Substitutions in a minibinder against ribosomal protein L17

The target is 50S ribosomal protein L17 from unclassified Candidatus Gracilibacteria.

Target sequence: MRHRVKKNLHFKGKDQAHRKSVVRSLVGSFFENGSLVTTNKRAFAIVGIIDRLIEVAKGPTTEYNKIRYITPEVFTEAASRAVMVIAPNYMDRHGGYTRITPLKYRMGDGALLVKLELV

Starting binder sequence: QYPGVTYKLRVEKDEKGENVGVLIIYYRGRKYVARYTVPGPDFDRMAEAMAEEFIAMFVEEVDNQ

All structures here are computed models, and the effects on binding are predicted from them rather than measured.

The first variant puts p.Met46Arg into the starting binder, our initial baseline, and predicted affinity falls. Met46 sits on the binder's helix and rests against target Pro102 and Leu112. With arginine there, the binder cannot be placed reliably, plausibly because a charged group suits this nonpolar patch poorly.

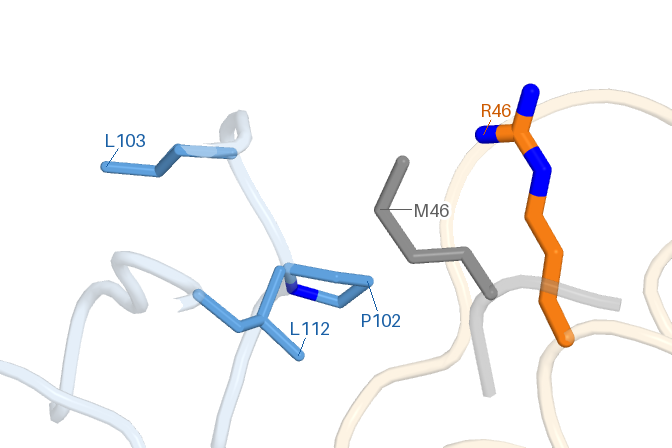
The p.Met46Arg variant laid onto the baseline pose, with the old side chain in gray, the new one in orange, and target Pro102, Leu103 and Leu112 in blue. Here and below, any dashes link polar atoms that lie close in one sampled model; the text counts only contacts that most of the models share.

The opposite charge, p.Met46Glu, also comes out behind in the prediction. Again no dependable binding mode emerges. Since both charges do worse than methionine, the likely problem is the cost of taking a charge out of water beside target Pro102 and Leu112. Met46 stays.

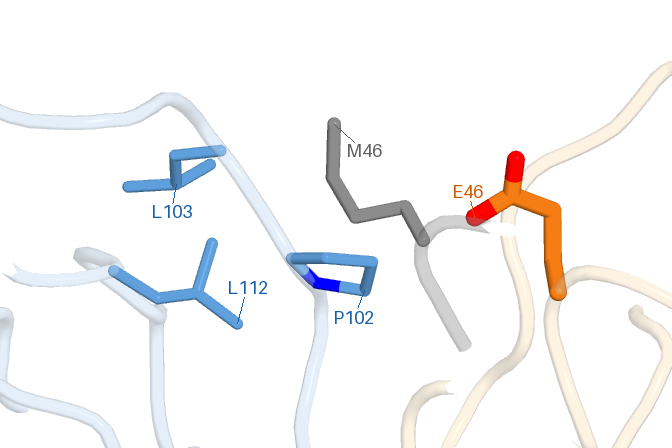
The p.Met46Glu variant overlaid on the baseline pose, beside target Pro102, Leu103 and Leu112.

Farther along the helix, p.Glu60Trp is expected to reduce affinity sharply. Glu60 only grazes target Lys7 in the baseline, yet with tryptophan the whole placement becomes uncertain. So slight a contact does not explain so large an effect.

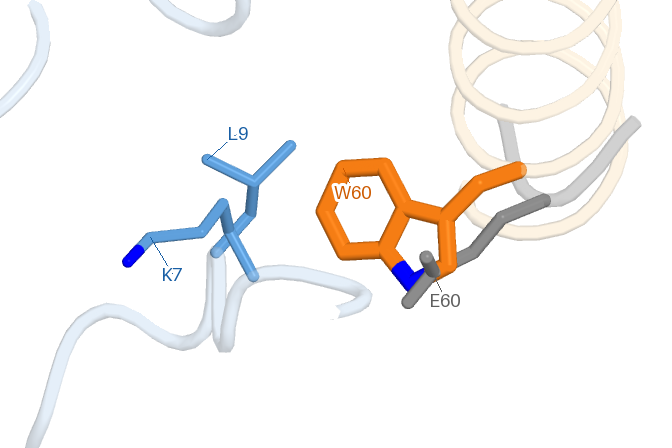
The p.Glu60Trp substitution with target Lys7 and Leu9.

With p.Phe54Leu, predicted affinity is much lower. Phe54 projects from the binder's helix to meet target Asn40, Ala43 and Phe44 on a helix and Ile100 on a strand. Leucine is still hydrophobic, but the variant has no convincing fit, which suggests that spanning these two elements takes the reach and flat face of an aromatic ring.

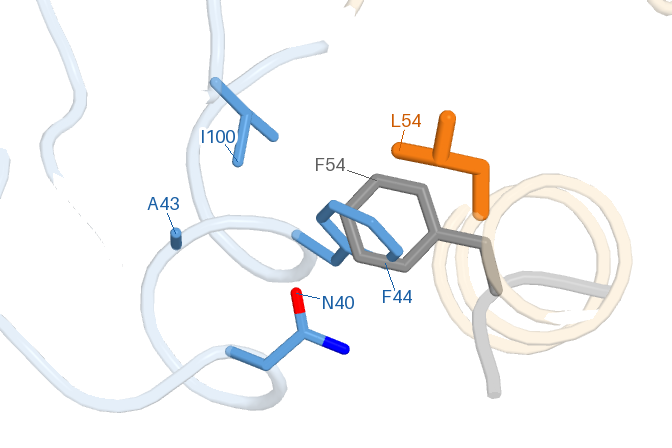
The p.Phe54Leu substitution among target Asn40, Ala43, Phe44 and Ile100.

In the loop after the binder's third strand, p.Thr37Lys is predicted to impair binding severely. Thr37 lies against target Arg99 and Thr101, hydrogen bonds to Thr101, and pairs its backbone with that of Ile100. The lysine variant gives no trustworthy complex. A long, positive side chain near target Arg99 may be repelled and may unsettle the backbone pairing.

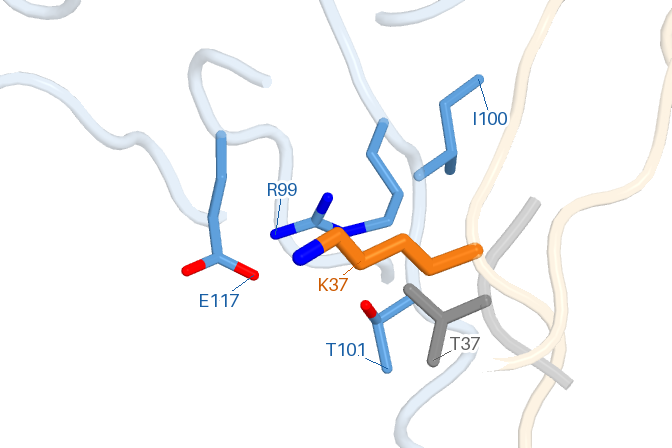
The p.Thr37Lys variant laid onto the baseline pose, with target Arg99, Ile100, Thr101 and Glu117.

Back on the helix, p.Met57Tyr comes out far behind in the prediction. Met57 fits against target Lys41 and Phe44, and replacing it leaves the binder's position in doubt. Methionine can bend to follow those side chains, whereas a rigid, wider ring probably cannot fit the same space.

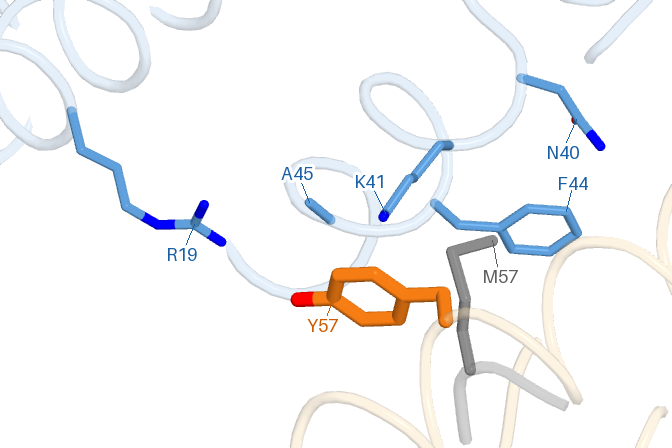
The p.Met57Tyr substitution near target Asn40, Lys41, Phe44 and Ala45.

Predicted affinity falls steeply with p.Phe54Val. As with leucine, no well-defined interface replaces the ring's contacts with target Asn40, Ala43, Phe44 and Ile100. Valine is shorter still, and its branching next to the backbone is unfavorable in a helix. Together the two variants imply that hydrophobicity alone is not enough here.

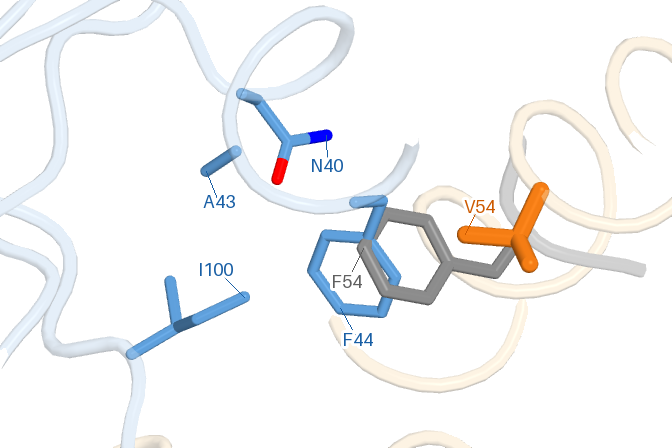
The p.Phe54Val substitution with target Asn40, Ala43, Phe44 and Ile100.

Next door, p.Glu53Tyr is expected to reduce affinity greatly. Glu53 hydrogen bonds to target Asn40, which binder Met50 and Phe54 also touch. Tyrosine may lose that bond or crowd these neighbors, although the variant's placement is too uncertain to tell which.

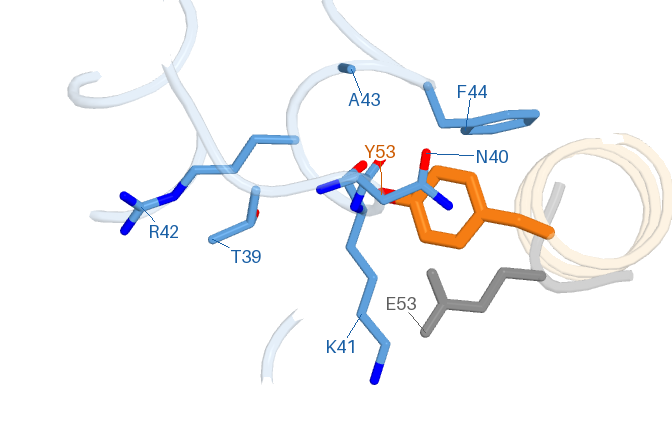
The p.Glu53Tyr variant superimposed on the baseline pose, with target residues Thr39 through Phe44.

On the third strand, the charge reversal p.Arg35Asp is predicted to impair binding strongly. Arg35 lies against target Gly96 and makes a backbone hydrogen bond with Ile100, but it also sits near the positive charge of target Arg93. Aspartate would remove that repulsion, yet the binder no longer settles into a reliable position. Aspartate is short and a poor strand former, so it may cost more in packing and backbone pairing than its charge returns. The starting design remains the baseline.

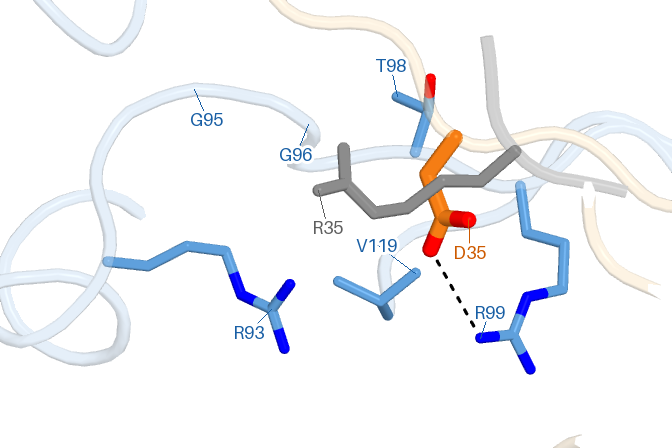
The p.Arg35Asp substitution near target Arg93, Gly96, Thr98 and Arg99.

Earlier on the same strand, p.Tyr32Arg comes out far ahead in the prediction and becomes the baseline. Tyr32 touches target Phe44 and hydrogen bonds to its backbone. Arginine keeps both interactions and also reaches Gly48, a turn farther along the target helix, where the lack of a side chain leaves room for a close approach.

The binder shifts as well. Its Val33 now meets target Gly96, its Ala34 meets target Phe44, and its Arg35 hydrogen bonds to the Gly96 backbone. In exchange, binder Thr37 loses its hydrogen bond and packing with target Thr101, and binder Met46 leaves target Pro102. The benefit may therefore come as much from seating this part of the strand more closely as from arginine's own contacts.

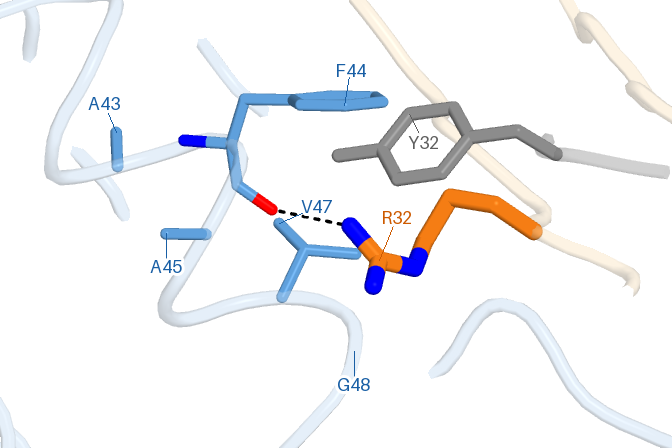
The p.Tyr32Arg substitution beside target Ala43, Phe44, Ala45, Val47 and Gly48.

Adding p.Asn64Tyr near the binder's C-terminus lowers predicted affinity. Asn64 has no persistent partner on the target, and tyrosine merely brushes target Asn8. The ring appears to gain little burial, but the contacts give no clear reason for the decline. Asn64 is kept.

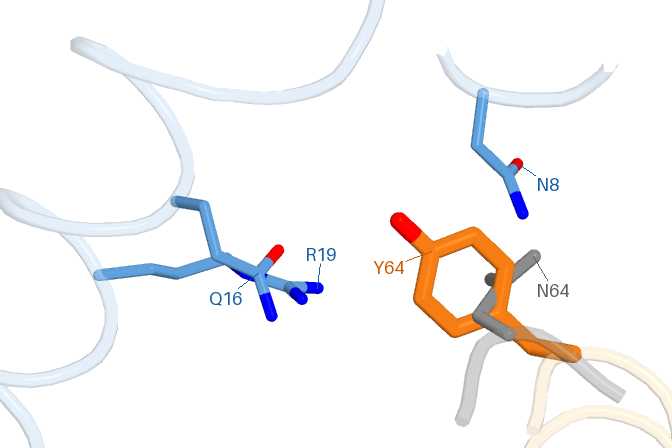
The p.Asn64Tyr substitution with target Asn8, Gln16 and Arg19.

The helix substitution p.Glu52Gln is expected to enhance affinity, and it joins Arg32 in the baseline. Neither glutamate nor glutamine makes lasting contact with the target, so the interface offers no direct explanation. Removing a negative charge from a glutamate-rich helix could ease repulsion within the binder, but that is conjecture.

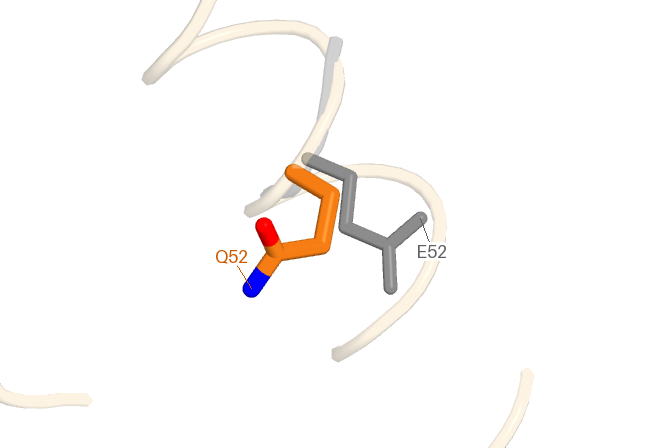
The p.Glu52Gln substitution, with no target residue close enough to be drawn.

With p.Phe54Tyr, predicted affinity rises. In the current baseline Phe54 touches target Asn40, Phe44 and Ile100. Tyrosine stays against Asn40 and Phe44, gives up Ile100, and adds a hydrogen bond to Asn40. Unlike leucine and valine, it preserves the aromatic ring while offering a polar group to the target, which probably accounts for the gain. Tyr54 is carried forward with Arg32 and Gln52.

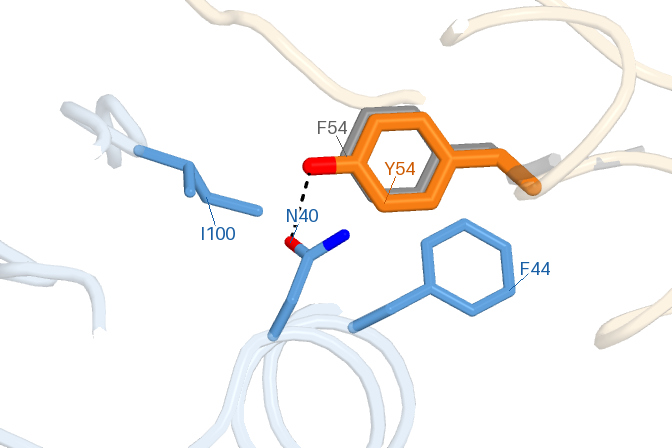
The p.Phe54Tyr substitution with target Asn40, Phe44 and Ile100.

Against this baseline, p.Arg35Phe comes out far behind in the prediction. Arg35 still touches target Gly96 and pairs with the Ile100 backbone, close to Arg93, while the phenylalanine variant yields no credible arrangement. Phenylalanine is comfortable in strands, so strand preference cannot explain both this result and the aspartate one. More likely the site suits a long, flexible side chain with a polar tip, despite the like charge nearby.

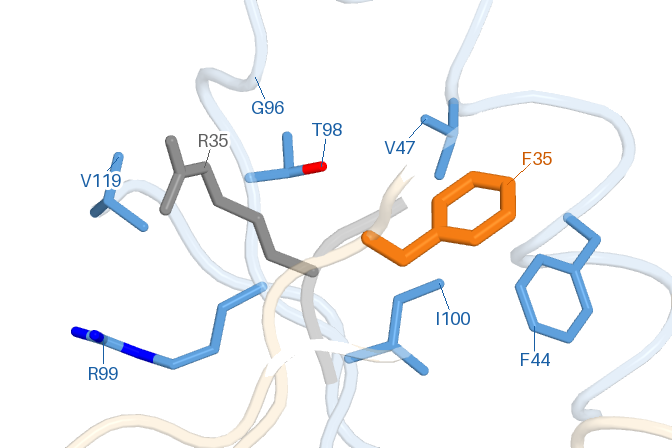
The p.Arg35Phe substitution among target Phe44, Val47, Gly96, Thr98 and Ile100.

Toward the end of the helix, p.Glu61Met leaves predicted affinity essentially unchanged. Glu61 only skims target Phe44 and Ala45, and methionine sits more firmly against both. However, binder Ile25 loses its contact with Phe44, and the salt bridge that binder Glu60 makes with target Lys41 in this baseline disappears. The gains and losses may cancel, and the baseline keeps Glu61.

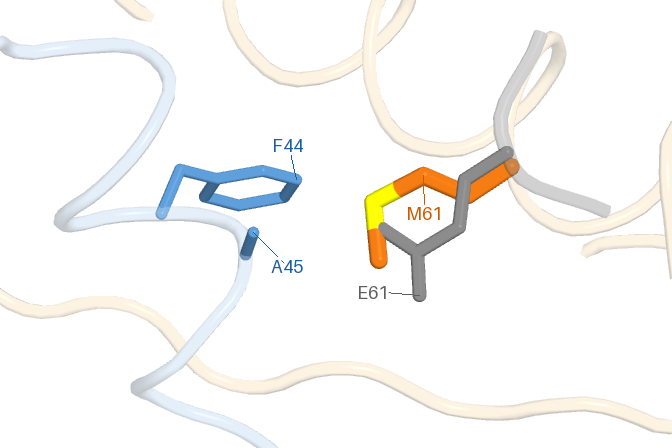
The p.Glu61Met substitution beside target Phe44 and Ala45.

The reversion p.Arg32Tyr is predicted to impair binding markedly. Tyrosine retains the contact with target Phe44 and the hydrogen bond to its backbone but no longer touches Gly48. Binder Ile25 and Ala34 also come away from Phe44, and binder Val33 from target Gly96. Arginine's advantage thus holds with Gln52 and Tyr54 present, supporting the idea that it helps seat the surrounding sheet.

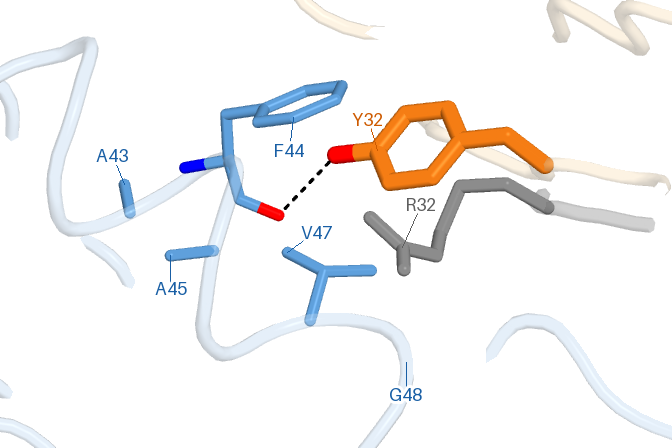
The p.Arg32Tyr substitution with target Ala43, Phe44, Ala45, Val47 and Gly48.

At the same position, p.Arg32Ile also gives much lower predicted affinity. Isoleucine fails to engage the target consistently, so the hydrogen bond to the Phe44 backbone and the contacts with Phe44 and Gly48 all go. The salt bridge from binder Glu60 to target Lys41 is lost too. Isoleucine's side chain cannot donate a hydrogen bond and is presumably too short to cross the gap. Arg32 stays.

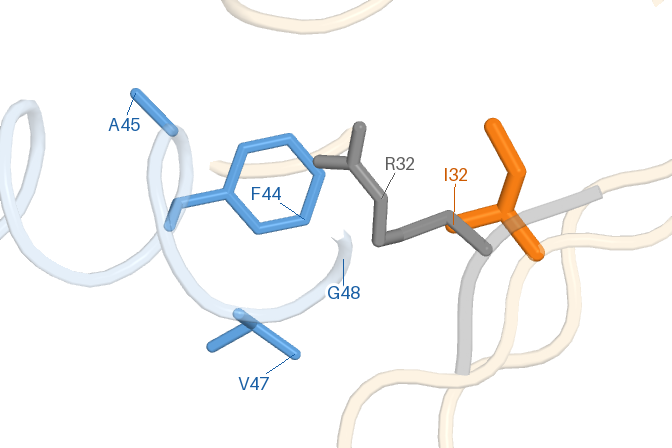
The p.Arg32Ile substitution near target Phe44, Ala45, Val47 and Gly48.

The loop substitution p.Thr37Ile comes out about level in the prediction. In this baseline, Thr37 contributes only its backbone hydrogen bond with target Ile100. Isoleucine keeps that bond and adds contacts with target Arg99 and Thr101, and binder Tyr54 now reaches Ile100, but binder Glu15 loses its salt bridge to Arg99. Isoleucine is branched like threonine and uncharged, which may be why it is tolerated where lysine, in the starting design, is not. It is not carried forward.

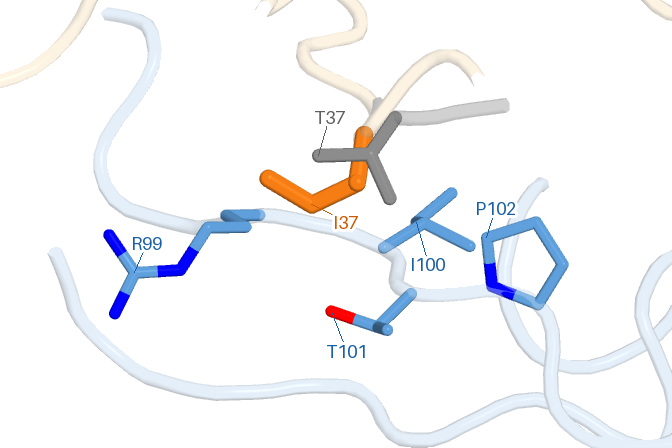
The p.Thr37Ile substitution with target Arg99, Ile100, Thr101 and Pro102.

The best design of the series carries p.Tyr32Arg, p.Glu52Gln and p.Phe54Tyr. Its predicted affinity is far higher than that of the starting binder, and its interface is modelled with confidence.

Final binder sequence: QYPGVTYKLRVEKDEKGENVGVLIIYYRGRKRVARYTVPGPDFDRMAEAMAQEYIAMFVEEVDNQ

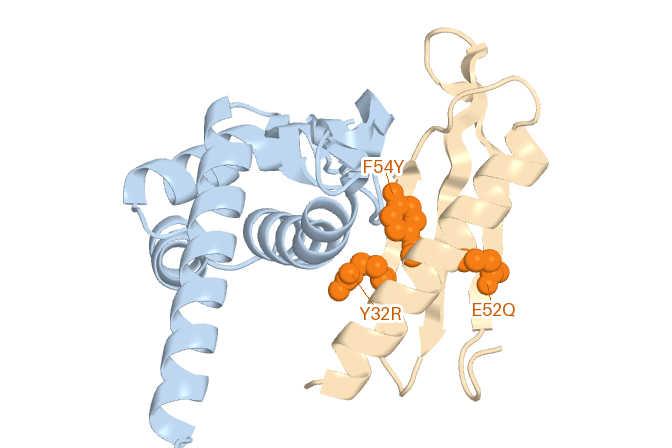
The whole final complex, with the target in pale blue, the binder in pale orange, and the side chains that differ from the start as orange spheres.

The predictions favor a binder that surrounds target Phe44 while pairing a strand with the target backbone at Ile100. Binder Ile25, Arg32, Ala34, Tyr54, Met57 and Phe58 provide the largely nonpolar surface around Phe44. Binder Arg35 and Thr37 make the backbone hydrogen bonds, with Tyr36 against target Ile100 and Val33 against target Gly96. Salt bridges from binder Glu15 to target Arg99 and from binder Glu60 to target Lys41 complete the interface.

Among the binder side chains tried, position 32 does best with arginine, a long hydrogen bond donor that reaches both the backbone of target Phe44 and Gly48. Position 54 calls for an aromatic ring, preferably tyrosine, which can hydrogen bond to target Asn40. The predictions also favor arginine at 35, flexible methionine at 46 and 57, threonine or isoleucine at 37, and glutamine over glutamate at 52, though that residue has no regular target partner.

They disfavor a charge at 46, lysine at 37, smaller aliphatic residues at 54, tyrosine or isoleucine at 32, and aspartate or phenylalanine at 35. The large aromatics tried at helix positions 53, 57, 60 and 64 are all expected to reduce affinity. Extra hydrophobic contact at 37 or 61 brings no predicted gain, and in both cases a salt bridge is lost elsewhere, so a substitution is best judged across the whole interface.